Scientist: The target is ureidoglycolate lyase from a Rhodospirillales bacterium, possibly a single domain of it.

Target sequence: MSLNWEPLSRENFANFGDVIEVGAGTRVLINDGTTVRHDDLANVDVAQDGGRPVVSIFESSPFDFPLQITMLERHPKGSQAFIPLDDHPYFVVVAPRGESVSPEDMKIFLATGKQGVNYPKGIWHHPVIVMNPMNFLVIDRSEAETNCDLFHFPKSGDPLVLERP

Starting binder sequence: SDVDQVVIRFGDGRAMRLFFAGMSPEEKAEIIAETVQRRLRANDGTLEVRLRLGDGEEHTFRVGADEESQRELLEELLEALEEAEERRRR

Predicted structure:
């Protein structure tokens, strides 16, 4: 089954998480008028069970296409934000909270290299899917042994296939 | 629901919960074995693995990176998952 996607926007992503981009959030003029602050774009929620925020860089390698989506992951104890450091489009794959994922509830968005995303705790997501090598600034929770759940789609169902955009 | 849950605890303190929908014991065993293999690459050497199945039964394995250890893990996982599946049907 070929999967459909739509361009990422704050409106169409609202049920899944935050979009981090210029123009989102409240605009505030600061530093004597030399700076526009686009304020409060994402809730970094990592303190549960003694967690602390951690900043990392992920070096993402491109996937082979067509790509079969076989699993999603979630982080029950912490949010995870991805901010591209390179200006290339990439796919964001998400599904609502729950003990399982139905393929019809999975949503796919094509983000620009000027749009980041933040996943709240428990939102199902795929690792970012890049078509070119791409670095991301990542803000998530300090290492937690019990902060990674994986859901695997059944092999007997129709393959969930994502084509190159 | 037909969602089965397995908890994997590694001797290095890491743990994962895997959710399976509509999978055979063979498919689950393969996915669990692949998950363990990926963790072994991160730790170099051998790793203790504790598996808690959906019915609450626990199994402990000591797994190395060599092919014989991986083959033994897969065989033991399959046996445990098949027994758990039989218990669920009763």
């Amino acid at each position: 089954m070929s999967l459909n996607w739509e361009p990422l926007s704050r409106e169409n992503f609202a049920n899944f998480g935050d979009v981090i981009e210029v123009g989102a959030g409240t605009r505030v003029l600061i530093n004597d008028g030399t700076t526009v602050r686009h304020d409060d774009l994402a809730n970094v929620d990592v303190a549960q069970d003694g967690g602390r925020p951690v900043v990392s860089i992920f070096e993402s390698s491109p996937f082979d296409f067509p790509l079969q989506i076989t699993m999603l992951e979630r982080h029950p104890k912490g949010s995870q934000a991805f901010i591209p450091l390179d200006d290339h489009p990439y796919f964001v794959v998400v599904a609502p909270r729950g003990e399982s994922v139905s393929p019809e509830d999975m949503k796919i968005f094509l983000a620009t290299g000027k749009q980041g995303v933040n996943y709240p705790k428990g939102i199902w997501h795929h690792p970012v899917i890049v078509m070119n090598p791409m670095n991301f600034l990542v803000i998530d929770r300090s290492e937690a042994e019990t902060n990674c759940d994986l859901f695997h789609f059944p092999k007997s169902g129709d393959p969930l296939v994502l084509e190159r955009p | 629901s037909d969602v089965d849950q397995v908890v994997i605890r590694f001797g290095d303190g890491r743990a994962m919960r895997l959710f399976f929908a509509g999978m055979s014991p063979e498919e689950k065993a393969e996915i669990i074995a692949e998950t363990v293999q990926r963790r072994l690459r991160a730790n170099d050497g051998t790793l203790e693995v504790r598996l808690r199945l959906g019915d609450g039964e626990e199994h402990t394995f000591r797994v190395g990176a060599d092919e014989e250890s991986q083959r033994e893990l897969l065989e033991e996982l399959l046996e445990a998952l098949e027994e758990a599946e039989e218990r669920r049907r009763r």

The structures and the changes in binding discussed here are a computer model's predictions, not laboratory observations.

The first mutation is E30→D. E30 sits on the binder's first helix and forms a salt bridge with the target's K155. What does the shorter acid do?

Colleague: The calculation is indifferent to it, so the baseline stays as it is. D30 has no steady contact with the target, and M23 in the binder's nearby loop loses its packing on the target's P154. Aspartate carries the same charge on a shorter side chain, which probably explains the lost bridge. That bridge seems to add little to predicted binding.

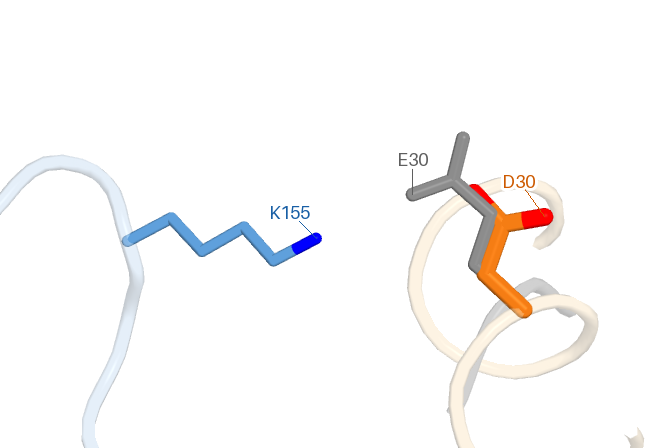
The E30→D mutation beside the target's K155, with the old side chain in gray, the new one in orange and the target in blue. Each close-up shows one of several predicted models, with close polar atoms joined by dashes; the text goes by what most predictions agree on, which may be fewer bonds.

Scientist: Next is G22→P, in the loop between the binder's second strand and first helix. G22 only lightly touches the target's P154 and S156. What happens with proline there?

Colleague: This mutant is strongly favored by the calculation and becomes the new baseline. P22 itself still makes only light contact with P154, so the gain isn't explained by its own touch. Around it, A21 gains a backbone-to-backbone hydrogen bond with the target's H152, and E27's side chain now bonds to the backbone of K155. R14 trades its salt bridge with the target's E143 for packing on T146. My inference is that proline, being less flexible than glycine, helps hold the loop in a suitable shape.

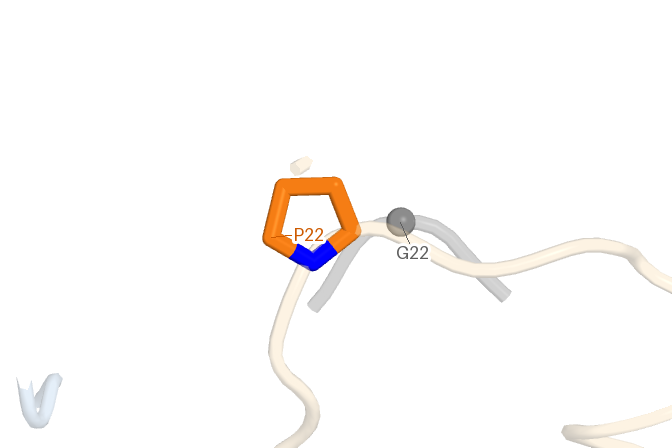
The G22→P mutation in the binder's loop, with no target residue close enough to be drawn.

Scientist: With P22 in the baseline, consider E27→Y. E27 is on the first helix, where it packs on the target's P154 and bonds to the backbone of K155.

Colleague: The mutant is predicted to destabilize the complex by a large margin, so E27 stays. Y27 packs on K155, but the hydrogen bond and the contact with P154 are gone. A21 also shifts its packing from the target's F151 to P154. Tyrosine is much bulkier than glutamate, and it may simply be too large for this spot.

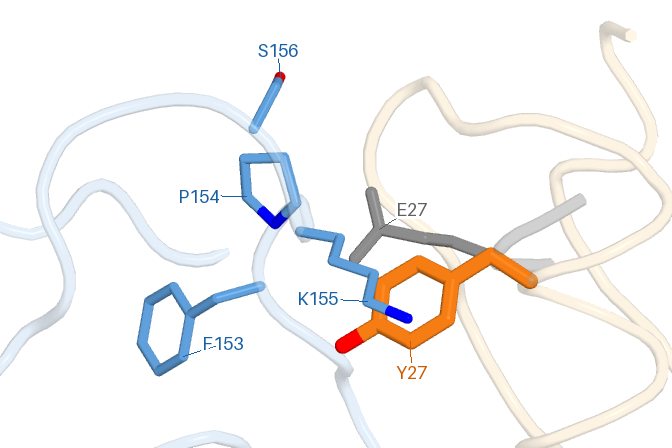
The E27→Y mutation near the target's F153, P154, K155 and S156.

Scientist: What about P22→A? It keeps the loop residue small but removes the proline, which has only light contact with P154.

Colleague: It is heavily disfavored by the calculation, and P22 remains in the baseline. A22 touches P154 as lightly as before. The losses lie on either side: A21 no longer bonds to H152 through its backbone, and M23 no longer packs on the target's F153. Two salt bridges appear, from R9 to the target's E145 and from R14 to E143, yet they don't rescue the prediction. Alanine allows more backbone freedom than proline, which fits the idea that the loop's shape matters.

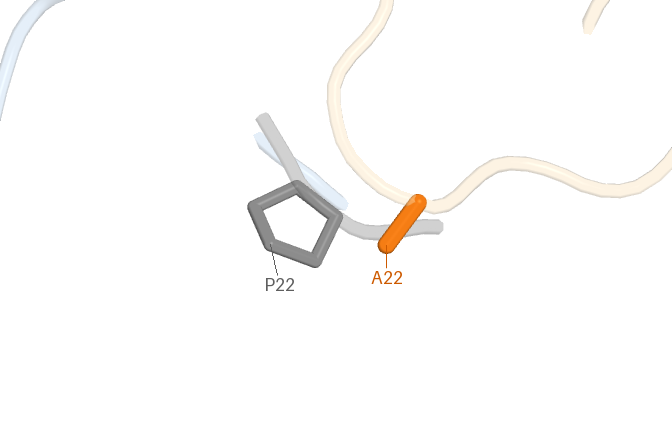
The P22→A mutation in the binder's loop, with no target residue close enough to be drawn.

Scientist: Now F19→Y, on the second strand. F19 packs on the target's W124, D149 and F151, and its backbone pairs with L150 and H152. Does an added hydroxyl matter?

Colleague: Hardly at all: the prediction is level with the baseline, which doesn't change. Y19 keeps all of those contacts, adds a hydrogen bond to the target's R74 and also packs on R74 and E99. Meanwhile the binder's R17 loses its salt bridge with D149. Tyrosine is still a large aromatic residue, which probably explains why it is tolerated.

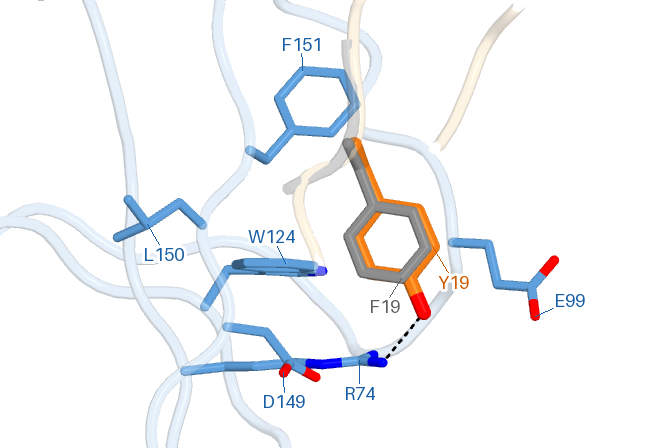
The F19→Y mutation among the target's R74, E99, W124, D149, L150 and F151.

Scientist: The next mutant is a pair, R14→S/E27→Q. R14, on the second strand, packs on the target's T146. E27 packs on P154 and bonds to the backbone of K155.

Colleague: Taken together, they leave the predicted binding about where it was, and neither is carried forward. S14 still packs on T146, while Q27 makes only light contact with P154 and S156. Elsewhere, R17 gains a hydrogen bond to D149 through its own backbone, and F19 packs on R74. Glutamine is close to glutamate in size but has no charge, so a negative charge at position 27 may not be essential. The pairing keeps that tentative.

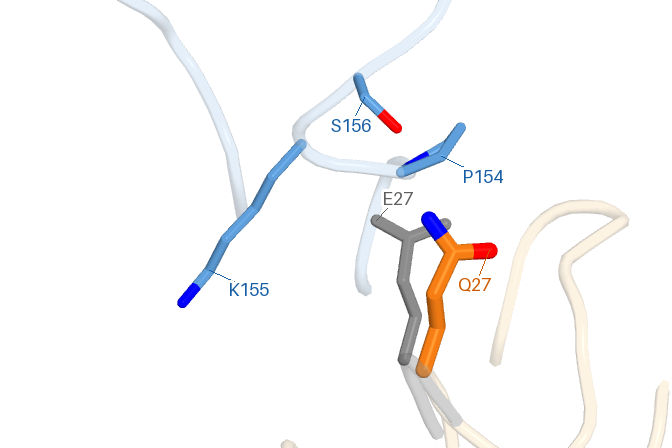
The E27→Q mutation near the target's P154, K155 and S156.

Scientist: Another pair, both on the first helix: E27→D/I31→A. E27 has the contacts just described, and I31 packs on the target's H152. Both side chains become smaller.

Colleague: This mutant is favored by the calculation, a clear gain though not a huge one, and it becomes the baseline. D27 forms a hydrogen bond with S156, and A31 still packs on H152. Further along the helix, T35 now packs on the target's L150. The smaller side chains may let the helix settle better against the target, but the result doesn't say which mutation deserves the credit.

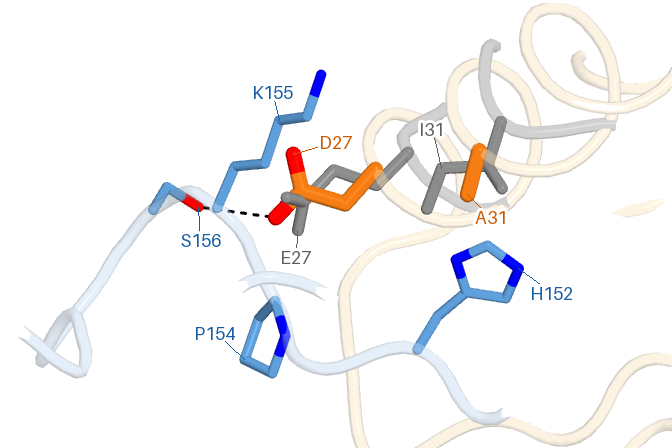
The E27→D/I31→A mutations near the target's H152, P154, K155 and S156.

Scientist: From that baseline, M23→F/D27→E. M23, in the loop, packs on the target's H152, F153 and P154, while D27 bonds to S156. One mutation adds an aromatic ring, the other restores the longer acid.

Colleague: The pair is predicted to destabilize the complex severely, so M23 and D27 stay. F23 packs on the same three target residues as M23 did. E27, however, finds no steady contact, and T35 loses its packing on L150. Phenylalanine's rigid ring may fit less easily than methionine's flexible chain, but the two mutations can't be separated here.

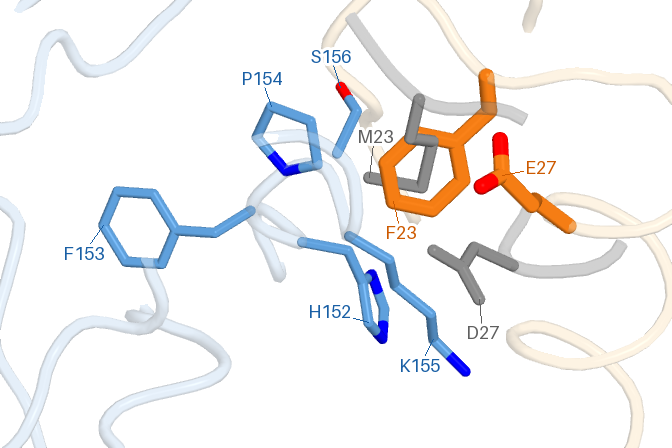
The M23→F/D27→E mutations near the target's H152, F153, P154, K155 and S156.

Scientist: What does A21→T do? A21 lies where the second strand runs into the loop. It packs on the target's F151, and its backbone bonds with H152.

Colleague: It is disfavored by the calculation, though less drastically than the previous mutant, and A21 is kept. T21 retains both the packing on F151 and the backbone bond with H152, so the contacts don't explain the drop. Threonine is larger and more polar than alanine, and either property could be unwelcome here.

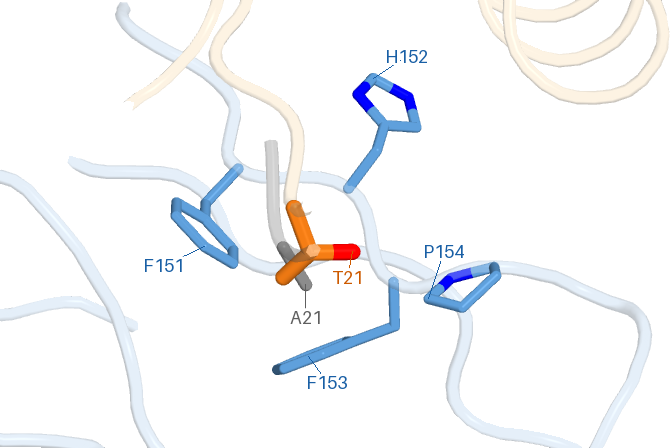
The A21→T mutation near the target's F151, H152, F153 and P154.

Scientist: Let's take R14→I/F19→Y. In this baseline R14 has a salt bridge with the target's E143 and packs on T146. F19 still packs on W124, D149 and F151.

Colleague: No real change is predicted, and the baseline stands. I14 only brushes the target's A144 and E145, and M16 stops packing on L150. Y19 again bonds to R74 and keeps the aromatic contacts, adding E99. Since F19→Y is also neutral by itself, R14's charge is probably not critical, even with acidic target residues nearby.

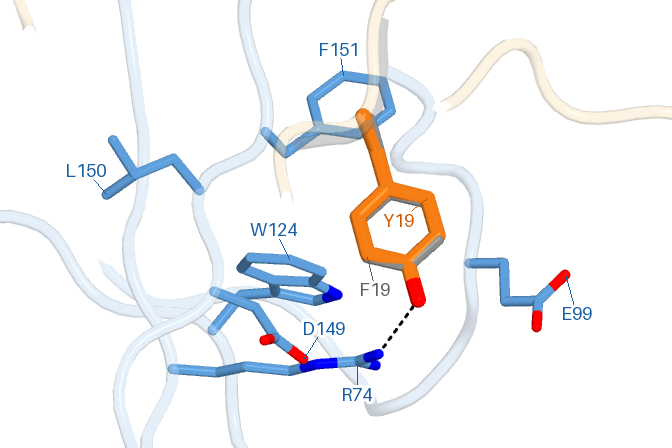
The F19→Y mutation among the target's R74, E99, W124, D149, L150 and F151.

Scientist: Next, F20→Y/D27→H. F20 is on the second strand and packs on the target's H152. D27 has its hydrogen bond with S156.

Colleague: The calculation strongly disfavors this mutant, and the baseline is unchanged. Y20 still packs on H152, but H27 makes only slight contact with S156. M23 loses its packing on H152 and F153, and A31 loses H152 as well. Histidine is bulkier than aspartate and lacks its negative charge, which may be part of the problem, but F20→Y could be contributing too.

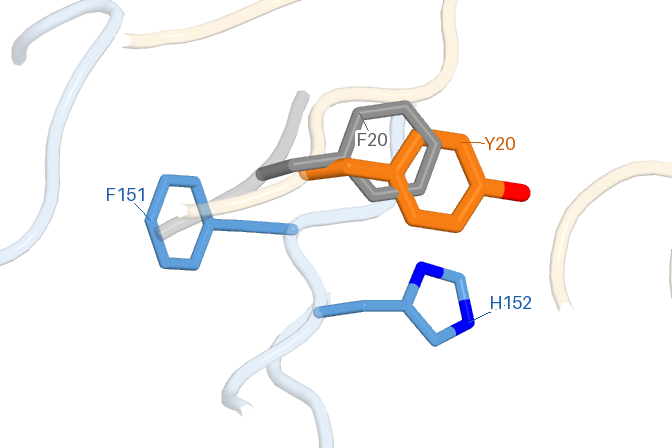
The F20→Y mutation near the target's F151 and H152.

Scientist: Then L18→W/F19→V, neighbors on the second strand. L18 packs on the target's L150 and H152, and F19 has its aromatic contacts and backbone pairing. The bulk moves from one position to the other.

Colleague: That swap is predicted to be very damaging, and it is not carried forward. W18 holds on to L150 and H152. V19 keeps its backbone bonds and F151 but no longer reaches W124 or D149. M23 also loses F153 and P154, and D27 exchanges its bond to S156 for packing on K155. Valine is smaller and not aromatic, a likely weakness at 19, though the tryptophan may also do harm.

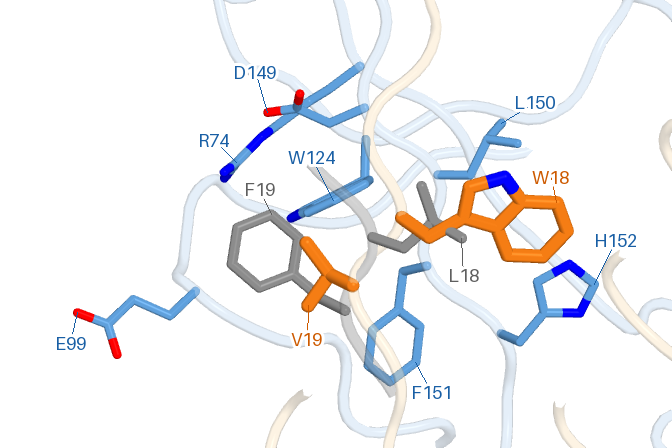
The L18→W/F19→V mutations among the target's R74, E99, W124, D149, L150, F151 and H152.

Scientist: How does F20→Y/P22→A compare? F20 packs on H152, and P22 lightly touches P154.

Colleague: Far below the baseline, which is retained. The model can't settle on a reliable placement for this mutant, so there are no new contacts to interpret. P22→A is also strongly disfavored alone in the earlier baseline, so it may account for much of this. The separate effect of F20→Y remains unknown.

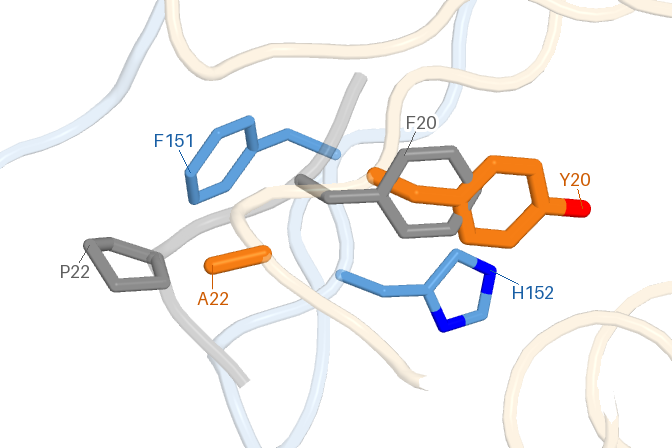
The F20→Y/P22→A mutations near the target's F151 and H152.

Scientist: And F19→E/A21→S? It puts an acid where F19 packs on W124, D149 and F151, and a small polar residue where A21 packs on F151.

Colleague: This one is predicted to destabilize the complex greatly, so both original residues stay. Again the model gives no trustworthy arrangement at the interface. A negative charge replacing an aromatic ring, close to the target's acidic D149, is a plausible cause. The effect of A21→S can't be isolated.

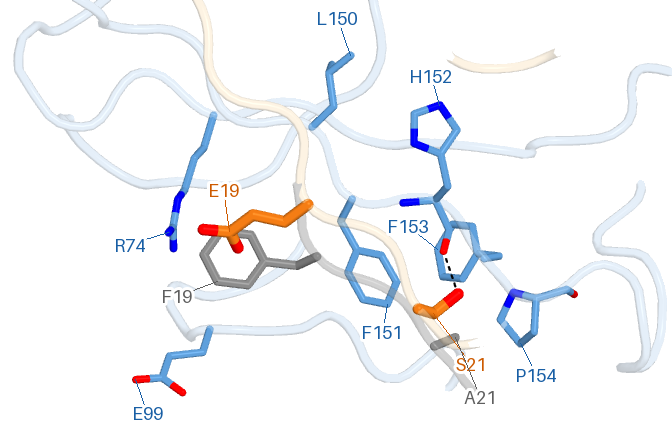
The F19→E/A21→S mutations near the target's R74, E99, L150, F151, H152, F153 and P154.

Scientist: Now F20→D/E34→L. F20 packs on H152, and E34, on the first helix, forms a salt bridge with the target's K155.

Colleague: It is disfavored by a wide margin, and the baseline holds. Once more, the predicted placement is too uncertain to read contacts from. The mutant swaps a greasy aromatic for a charge at 20 and removes a charge that complements K155 at 34. Either could hurt, and nothing here separates them.

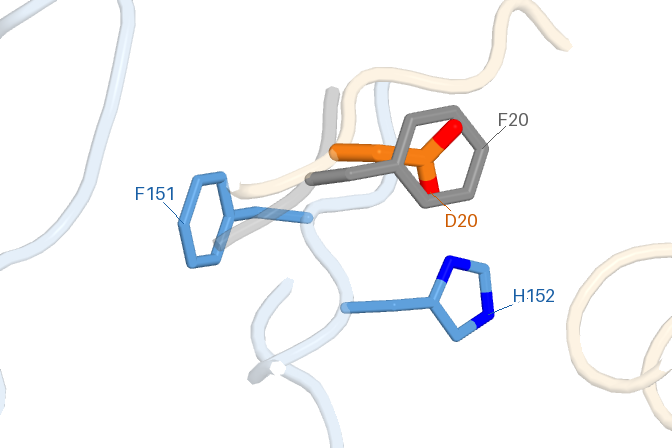
The F20→D mutation near the target's F151 and H152.

Scientist: What about L47→V/E83→A? L47 is on the third strand and E83 on the second helix, and neither has a steady contact with the target.

Colleague: The mutant is predicted to stabilize the complex, a plain improvement, and becomes the baseline. V47 and A83 don't touch the target either. Elsewhere, R39 gains a salt bridge with the target's E73, R41 gains one with E145, and R14 packs on E145, while M16 loses L150. The contacts don't show how such distant mutations bring this about, or which one matters.

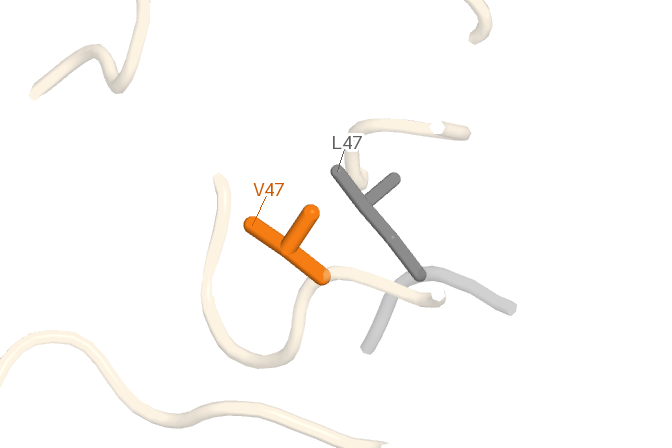
The L47→V mutation on the binder's third strand, with no target residue close enough to be drawn.

Scientist: With those in place, A31→V. A31 is on the first helix and packs on H152.

Colleague: It is disfavored by the calculation, clearly but not drastically, so A31 stays. V31 still packs on H152, and F19 gains E99. Against that, R14 loses E145, L18 loses L150, and D27 loses its bond to S156. Valine is bulkier than alanine, and the extra size may disturb the fit around the helix.

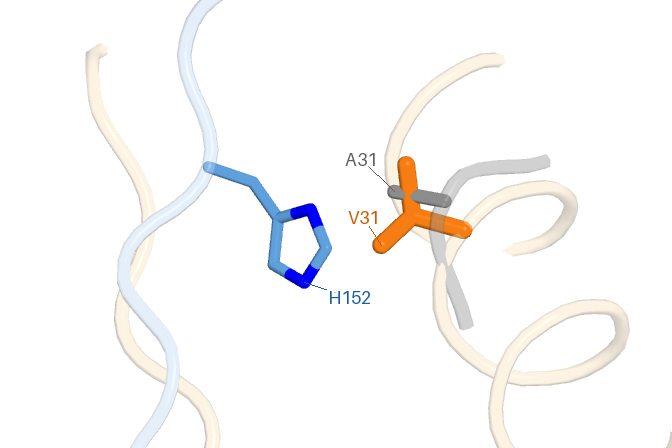
The A31→V mutation beside the target's H152.

Scientist: Which design comes out on top?

Colleague: The baseline carrying G22→P/E27→D/I31→A/L47→V/E83→A, which the calculation favors strongly over the starting design.

Final binder sequence: SDVDQVVIRFGDGRAMRLFFAPMSPEDKAEAIAETVQRRLRANDGTVEVRLRLGDGEEHTFRVGADEESQRELLEELLEALEAAEERRRR

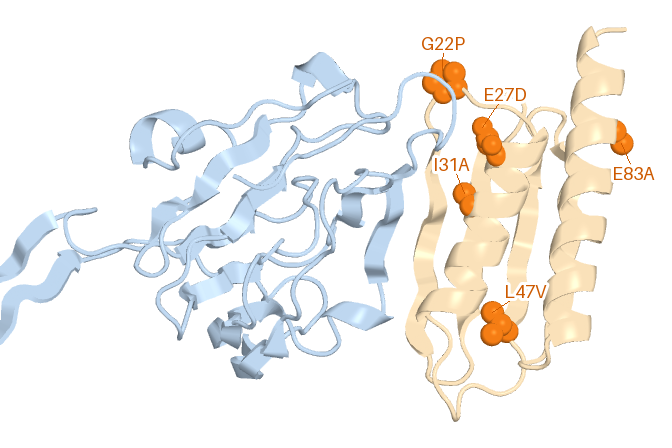
The whole final complex, with the target in pale blue, the binder in pale orange and the side chains that differ from the start as orange spheres.

Scientist: So what does this target want from a binder?

Colleague: The predictions favor a second strand that pairs, backbone to backbone, with the target stretch from T146 to H152. A15, R17, F19 and A21 do that in the final model. Position 19 should be a large aromatic: phenylalanine and tyrosine score alike, while valine and glutamate appear only in poor mutants, each alongside another mutation. F20 is best left alone, although its replacements are never tested singly.

In the loop, proline at 22 has the clearest support, since adding it helps greatly and replacing it with alanine hurts greatly. A21 should stay small, as threonine is worse there, and M23 is a sensible choice to keep, with less certainty.

Scientist: And the first helix?

Colleague: Keep it slim where it meets H152: alanine at 31 is part of a favored pair, and valine there is worse. At 27, a short acid that bonds to S156 belongs to that same pair, while tyrosine is clearly poor and histidine looks doubtful. Acids facing K155 make sense by charge, but E30→D shows that losing one such bridge can cost little. The same caution applies to R14, whose replacements are neutral in both pairs tested.

The things to avoid, then, are bulk at 21, 27 and 31, a flexible loop at 22, and loss of the aromatic ring at 19. New salt bridges alone are no guarantee of better predicted binding, as P22→A shows. And residues far from the interface deserve attention too, even when the contacts can't say why they help.